The target is a bacterial cyclic-phosphate processing Receiver domain-containing protein.

Target sequence: MKIFLDDERVPPKDWTLVRWPNEAIELLKTEKVSIISLDHDLGNDEKGTGYDVILWIEEAVATTNYDPPQILVHSANTSARQKMQAGILNINRLLKLRA

Starting nanobody, numbered sequentially along the chain: QVQLQESGGGLVQAGGSLRLSCAASGSTSSIFEVGWYRQAPGKEREQVAGIFSSGTTYYADSVKGRFTISRDNDTVYLQMNSLKPEDTAVYYCAATVIGSRRYVTPEDYWGQGTQVTVSS

The predicted pose of the binder on its target:
Amino acid sequence: MKIFLDDERVPPKDWTLVRWPNEAIELLKTEKVSIISLDHDLGNDEKGTGYDVILWIEEAVATTNYDPPQILVHSANTSARQKMQAGILNINRLLKLRA
Amino acid sequence: QVQLQESGGGLVQAGGSLRLSCAASGSTSSIFEVGWYRQAPGKEREQVAGIFSSGTTYYADSVKGRFTISRDNDTVYLQMNSLKPEDTAVYYCAATVIGSRRYVTPEDYWGQGTQVTVSS
């Protein structure tokens, strides 16, 4: 399953659109997601941002044997994109330590 | 599997324009995104623009309104207008490829870089 977290855009063909971080996280818990692509700004910061998904994955990798998906970022917000990419690199570091 | 070749860099006076090209070859159908990055001496590399396979574009705040990213087949362009000395850097294109799985980070393929120098 490939999921696309976005509040406005049409996802790529054969990707599942998800609107909020909590919905993305529920799918990620199934461990059936192979690829996720994250926008950051979802229109209501009280419901979270794409960065919240990265933080959840990081915690899951740090504290369990969670097998995360490939993670892409499609945010137009450059500073958010940099923060999200740094989080993804840290997840890779945690996975290398586990292996 | 993806090779990228940048061109179009050079020396230009402030207020001038340059157009950078990024020609992709190899397994280009797997590309999800092509981004333009830059790195000035002594600074960290930053992304200035990107274009997704869907055609959606994005820009860093520092270049909005001055730079335009576009794609024609396997070539991605960066039109840089109203250039400032602060835009001086080595510019790199990078392709993010779906399905290359060693880690959670997708495989990025990078060009060699092209120097852009903006004189005051």

The structures and binding outcomes here are all computed predictions, with no measurements behind them.

Would F32→S in the binder's CDR1, together with G99→A in CDR3, tighten or loosen the grip on the target? The starting design has no reliable placement, so neither residue has known contacts.

Result: Loosen it, by prediction. The placement stays uncertain, and the loss of an aromatic ring cannot be separated from the loss of a flexible glycine. The starting design remains the baseline.

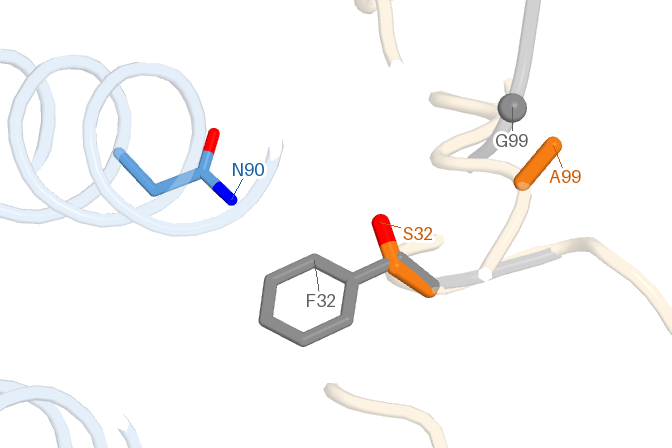
F32→S and G99→A near target N90, with the old binder laid onto the new pose, old side chains gray, new ones orange and target residues blue. Throughout, dashed lines are the polar contacts of just the one model drawn; the text follows the consensus of the predictions, so the two can differ.

Does E33→L affect how the binder holds the target? It swaps an acidic CDR1 residue, whose partners are unknown, for a hydrophobic one.

Result: It seems to: predicted binding weakens. There is still no dependable pose, so contacts cannot explain the drop. The baseline keeps E33.

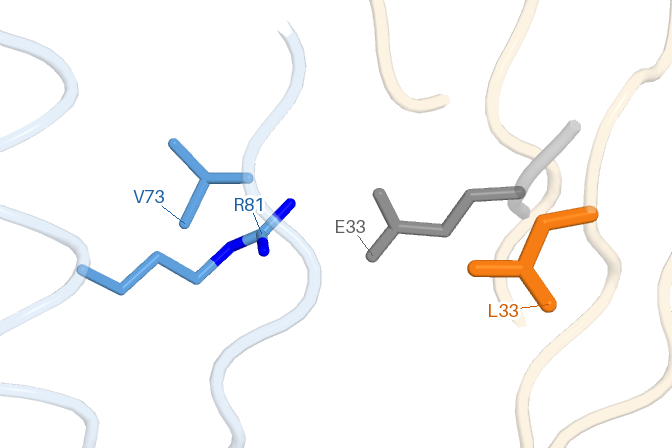
E33→L, with target V73 and R81.

Does a variant with F32→I in CDR1 and G99→L in CDR3 outperform the baseline? Both positions, as yet without assignable contacts, receive branched aliphatic side chains.

Result: No, it is predicted to underperform. The binder again finds no settled position, and neither mutation can be blamed alone. Both are dropped.

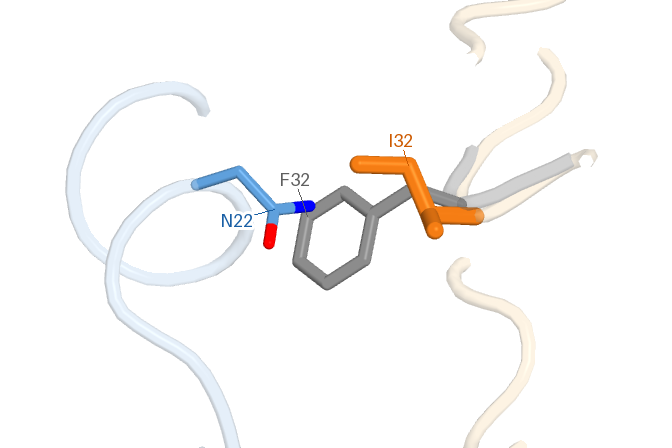
F32→I near target N22, with the old binder laid onto the new pose.

Would E33→F in CDR1 plus F52→T in CDR2 tighten or loosen the grip? One loop gains a ring and the other loses one, at positions with no established partners.

Result: Loosen it, as modelled, and the baseline stands. The pose is too uncertain to supply a reason. Both variants with a hydrophobic residue at binder position 33 fare worse, although F52→T may contribute here.

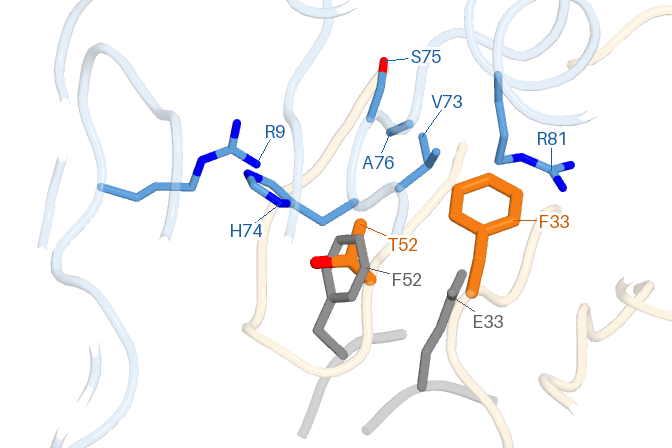
F52→T and E33→F, with target R9, V73, H74, S75, A76 and R81.

Does F52→V on its own affect binding? This CDR2 position, whose contacts are undefined, stays hydrophobic but becomes smaller.

Result: It seems to: predicted binding improves greatly. The binder now takes a credible pose, with V52 resting against target F4 in a strand and P12 in a loop. A compact nonpolar side chain probably fits where the ring is too bulky. This variant becomes the baseline.

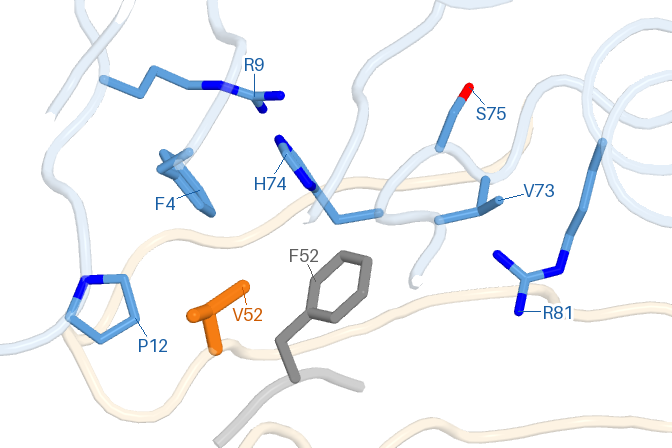
F52→V, with target F4, R9, P12, V73, H74, S75 and R81.

Does the T57→Q variant outperform the new baseline? In CDR2, T57 hydrogen-bonds through its backbone to target R9.

Result: No, they are predicted to perform alike. Q57 keeps that bond, which plausibly depends little on the side chain. Binder Q47 gains contact with target A76, while binder Y103 leaves target N92. T57 stays.

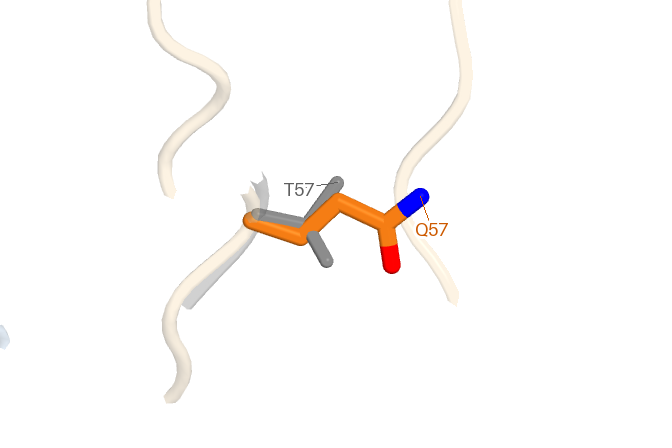
T57→Q, with no target residue near enough to draw.

Would G99→L alone tighten or loosen the grip? G99, in CDR3, only grazes target Q70.

Result: Neither, the prediction suggests. Leucine also just brushes target Q70, so its added bulk apparently finds little to cover. Binder E44 gains a hydrogen bond to target Q82, and binder Y103 loses contact with target N92. The baseline is unchanged.

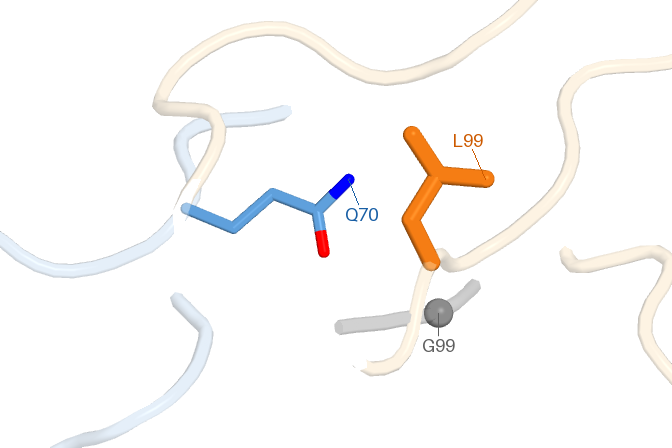
G99→L, with target Q70.

Does I98→P affect binding? I98, in CDR3, lies against I35 on a target strand.

Result: It seems to: computed binding improves. P98 keeps the contact with target I35. The backbone of binder R101 now bonds to target Q70, and binder R102 to the backbone of target E31. Meanwhile, binder Y103 leaves target N92, and binder V104 loses both its contact with target P68 and its backbone pairing with I71. Proline may restrain the loop in a useful shape while preserving a nonpolar contact. The mutation joins the baseline.

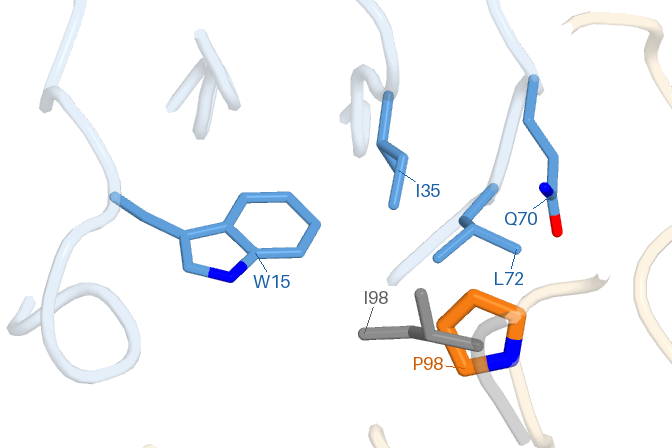
I98→P, with target W15, I35, Q70 and L72.

Does the P98→F variant outperform this baseline? An aromatic side chain replaces the CDR3 proline that touches target I35.

Result: No, it underperforms badly in the prediction. F98 reaches target W15 as well as I35, but binder R102 loses its bond to target E31. The extra hydrophobic contact probably cannot make up for a crowded or less restrained loop. P98 stays.

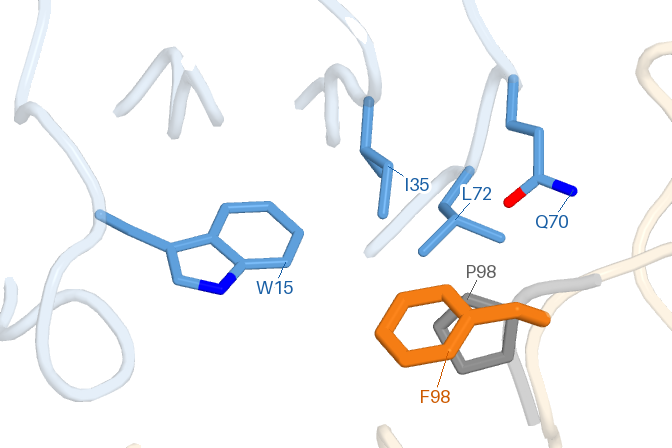
P98→F, with target W15, I35, Q70 and L72.

Would T56→K tighten or loosen the grip? T56, in CDR2, leans on target R9 and hydrogen-bonds to the backbone of target V10.

Result: Loosen it sharply, as modelled. K56 forms salt bridges with target D6 and D39, touches target R9 and H74, and bonds to the H74 backbone. However, its positive charge sits near that of R9. Binder positions 54 and 56 lose their bonds to target V10, and binder F32 and V52 leave target P12.

Elsewhere, binder F32 meets target F4, binder Y103 meets target K96, and binder E33 forms a salt bridge with target R81. Repulsion and the disturbed fit along the target loop likely outweigh these gains, and T56 stays.

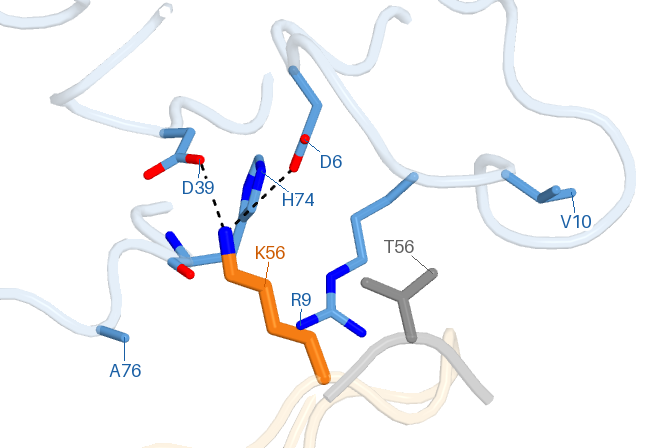
T56→K, with target D6, R9, V10, D39, H74 and A76.

Does R102→G affect binding? This CDR3 arginine forms a salt bridge with target D67, bonds to the backbone of target E31, and pairs backbone to backbone with target Q70.

Result: It doesn't appear to: predicted binding is about the same. G102 makes no lasting contact, but the backbones of binder Y103 and V104 gain bonds to target Q70 and I71 respectively, and binder F32 meets target F4. Binder R101 loses its bond to target Q70, and Y103 leaves target L95. The loop seems to compensate by rearranging its backbone bonds. The baseline retains R102.

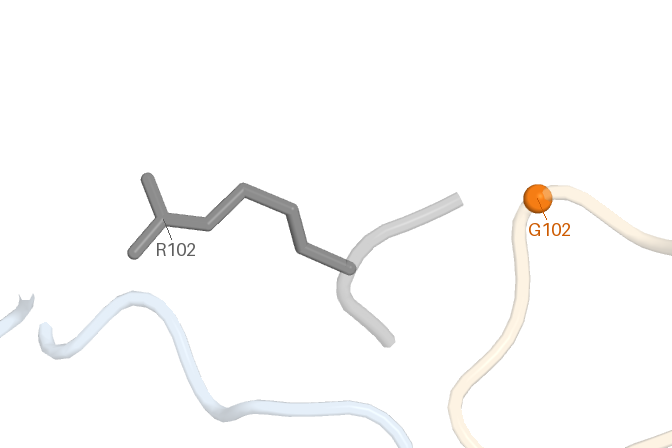
R102→G, with the old binder laid onto the new pose and no target residue near enough to draw.

Does the V52→P variant outperform the baseline? V52 is the CDR2 residue nestled against target F4 and P12.

Result: No, it is expected to bind far more weakly, and the pose becomes unreliable. Proline is also compact and nonpolar, but it restricts the backbone and lacks an amide hydrogen, which may distort CDR2. V52 stays.

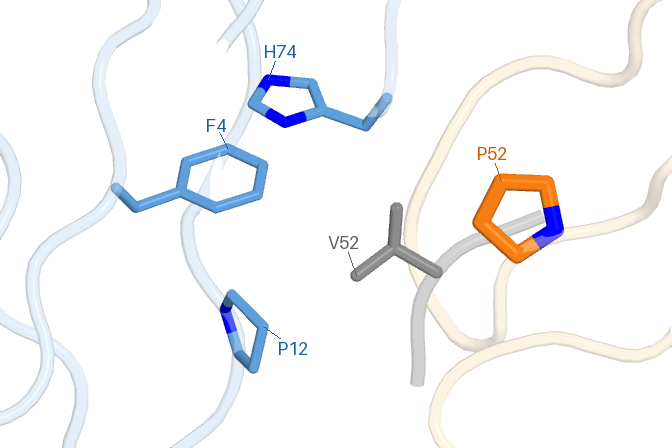
V52→P, with target F4, P12 and H74.

Would P98→N tighten or loosen the grip? It puts a polar amide where the CDR3 proline meets target I35.

Result: Loosen it, by prediction. N98 only skims target W15, I35 and Q70. The bonds from binder R101 to target Q70 and binder R102 to target E31 disappear, though binder E44 gains one to target Q82. Asparagine likely offers neither proline's nonpolar surface nor its stiffness, and is not kept.

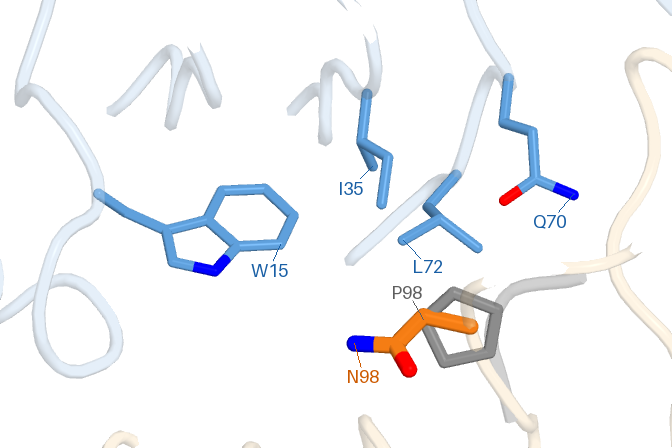
P98→N, with target W15, I35, Q70 and L72.

Does T96→N affect binding? T96, in CDR3, makes only glancing contact with target L72.

Result: It seems to: modelled binding weakens. N96 touches L72 just as lightly, while binder F32 gains contact with target F4 and binder R102 bonds to the backbone of target P68. These contacts do not explain the decline; threonine's branched shape may help support the loop. T96 stays.

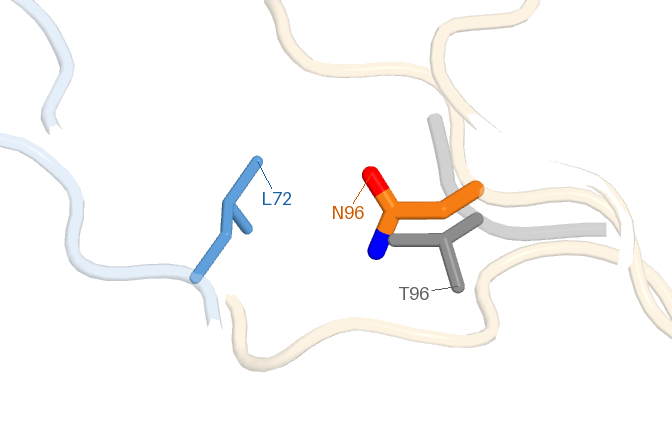
T96→N, with target L72.

Does the P106→S variant outperform the baseline? P106, in CDR3, rests on target L72.

Result: No, it is predicted to underperform. S106 makes only faint contact with target Q70 and L72, although binder E44 gains a hydrogen bond to target Q82. A small polar residue probably covers the leucine less well and leaves the loop more mobile. P106 stays.

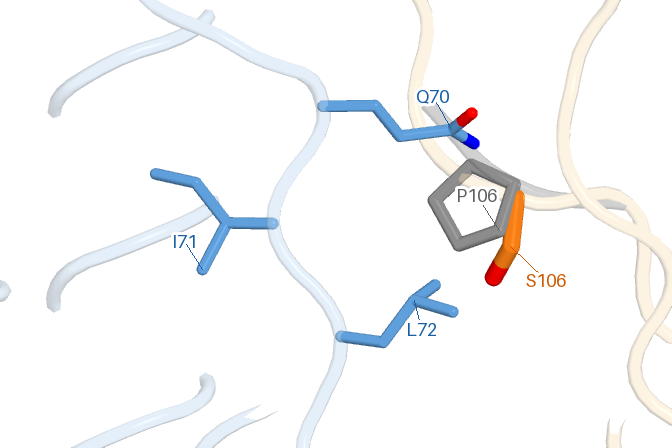
P106→S, with target Q70, I71 and L72.

Would Y58→V together with G99→Q tighten or loosen the grip? Y58, in CDR2, lies across target H74, S75 and A76, while G99, in CDR3, bonds through its backbone to target Q70.

Result: Tighten it greatly, as predicted. V58 touches only target A76, and Q99 keeps the backbone bond. Binder F32 and T96 settle against target F4 and L72 respectively, and framework E46 hydrogen-bonds to target T78. Binder R101 and R102 lose their bonds to target Q70 and E31, and binder Y103 leaves target L95.

A smaller residue at position 58 may let the binder seat better, but neither mutation is tested alone, so the credit belongs to the pair. Both are carried forward.

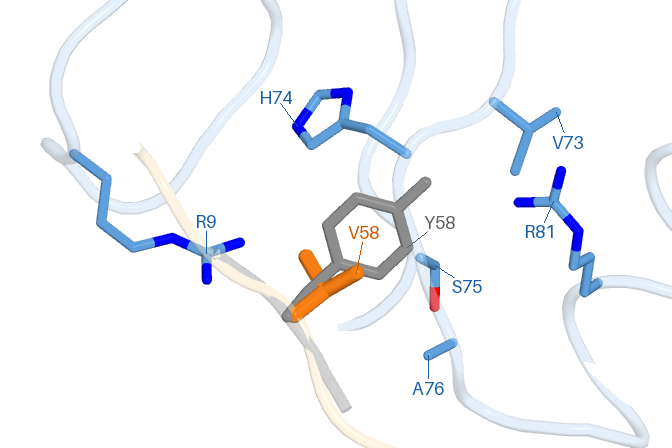
Y58→V, with target R9, V73, H74, S75, A76 and R81.

The best design overall combines F52→V, Y58→V, I98→P and G99→Q. It has a confidently modelled interface and is predicted to bind far better than the starting nanobody.

Final sequence: QVQLQESGGGLVQAGGSLRLSCAASGSTSSIFEVGWYRQAPGKEREQVAGIVSSGTTVYADSVKGRFTISRDNDTVYLQMNSLKPEDTAVYYCAATVPQSRRYVTPEDYWGQGTQVTVSS

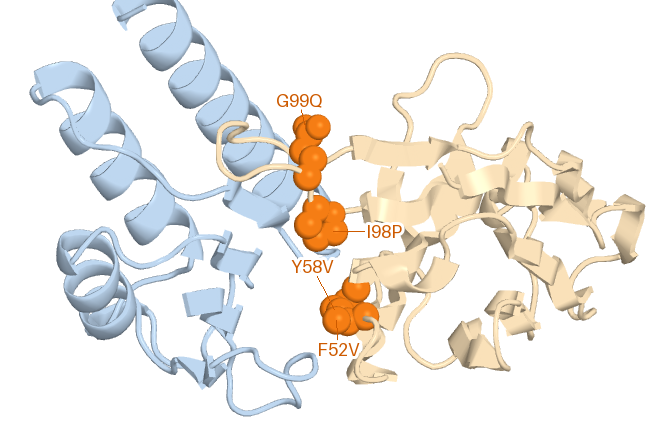
The whole final complex, with the target pale blue, the binder pale orange and the side chains that differ from the start as orange spheres.

The predictions favor a binder that covers the target's nonpolar strand residues and hydrogen-bonds to the backbone nearby. In CDR1, aromatic F32 spans target F4, P12, W15, S37 and L72. In CDR2, a compact valine at 52 sits against target P12, while small hydroxyl-bearing S54 and T56 bond to the backbone of target V10. Binder V58, favored in combination with Q99, meets target A76. From the framework, polar Y37 and Q47 bond to target R81, and E46 to target T78.

In CDR3, the predictions favor proline at 98 against target I35, with threonine at 96 and proline at 106 against target L72. The loop's backbone bonds to target Q70 and I71, hydrophobic V104 lies against target I71, I91 and L95, and binder R101 forms a salt bridge with target D67. Binder positions 57, 99 and 102 tolerate the single mutations tried.

The predictions disfavor phenylalanine at binder positions 52 and 98, proline at 52, lysine at 56 beside target R9, asparagine at 96 or 98, and serine at 106. Variants replacing F32 or E33 also fare worse, though only the starting design is tested that way. Against this target, fit and loop shape appear to matter more than added contacts or salt bridges.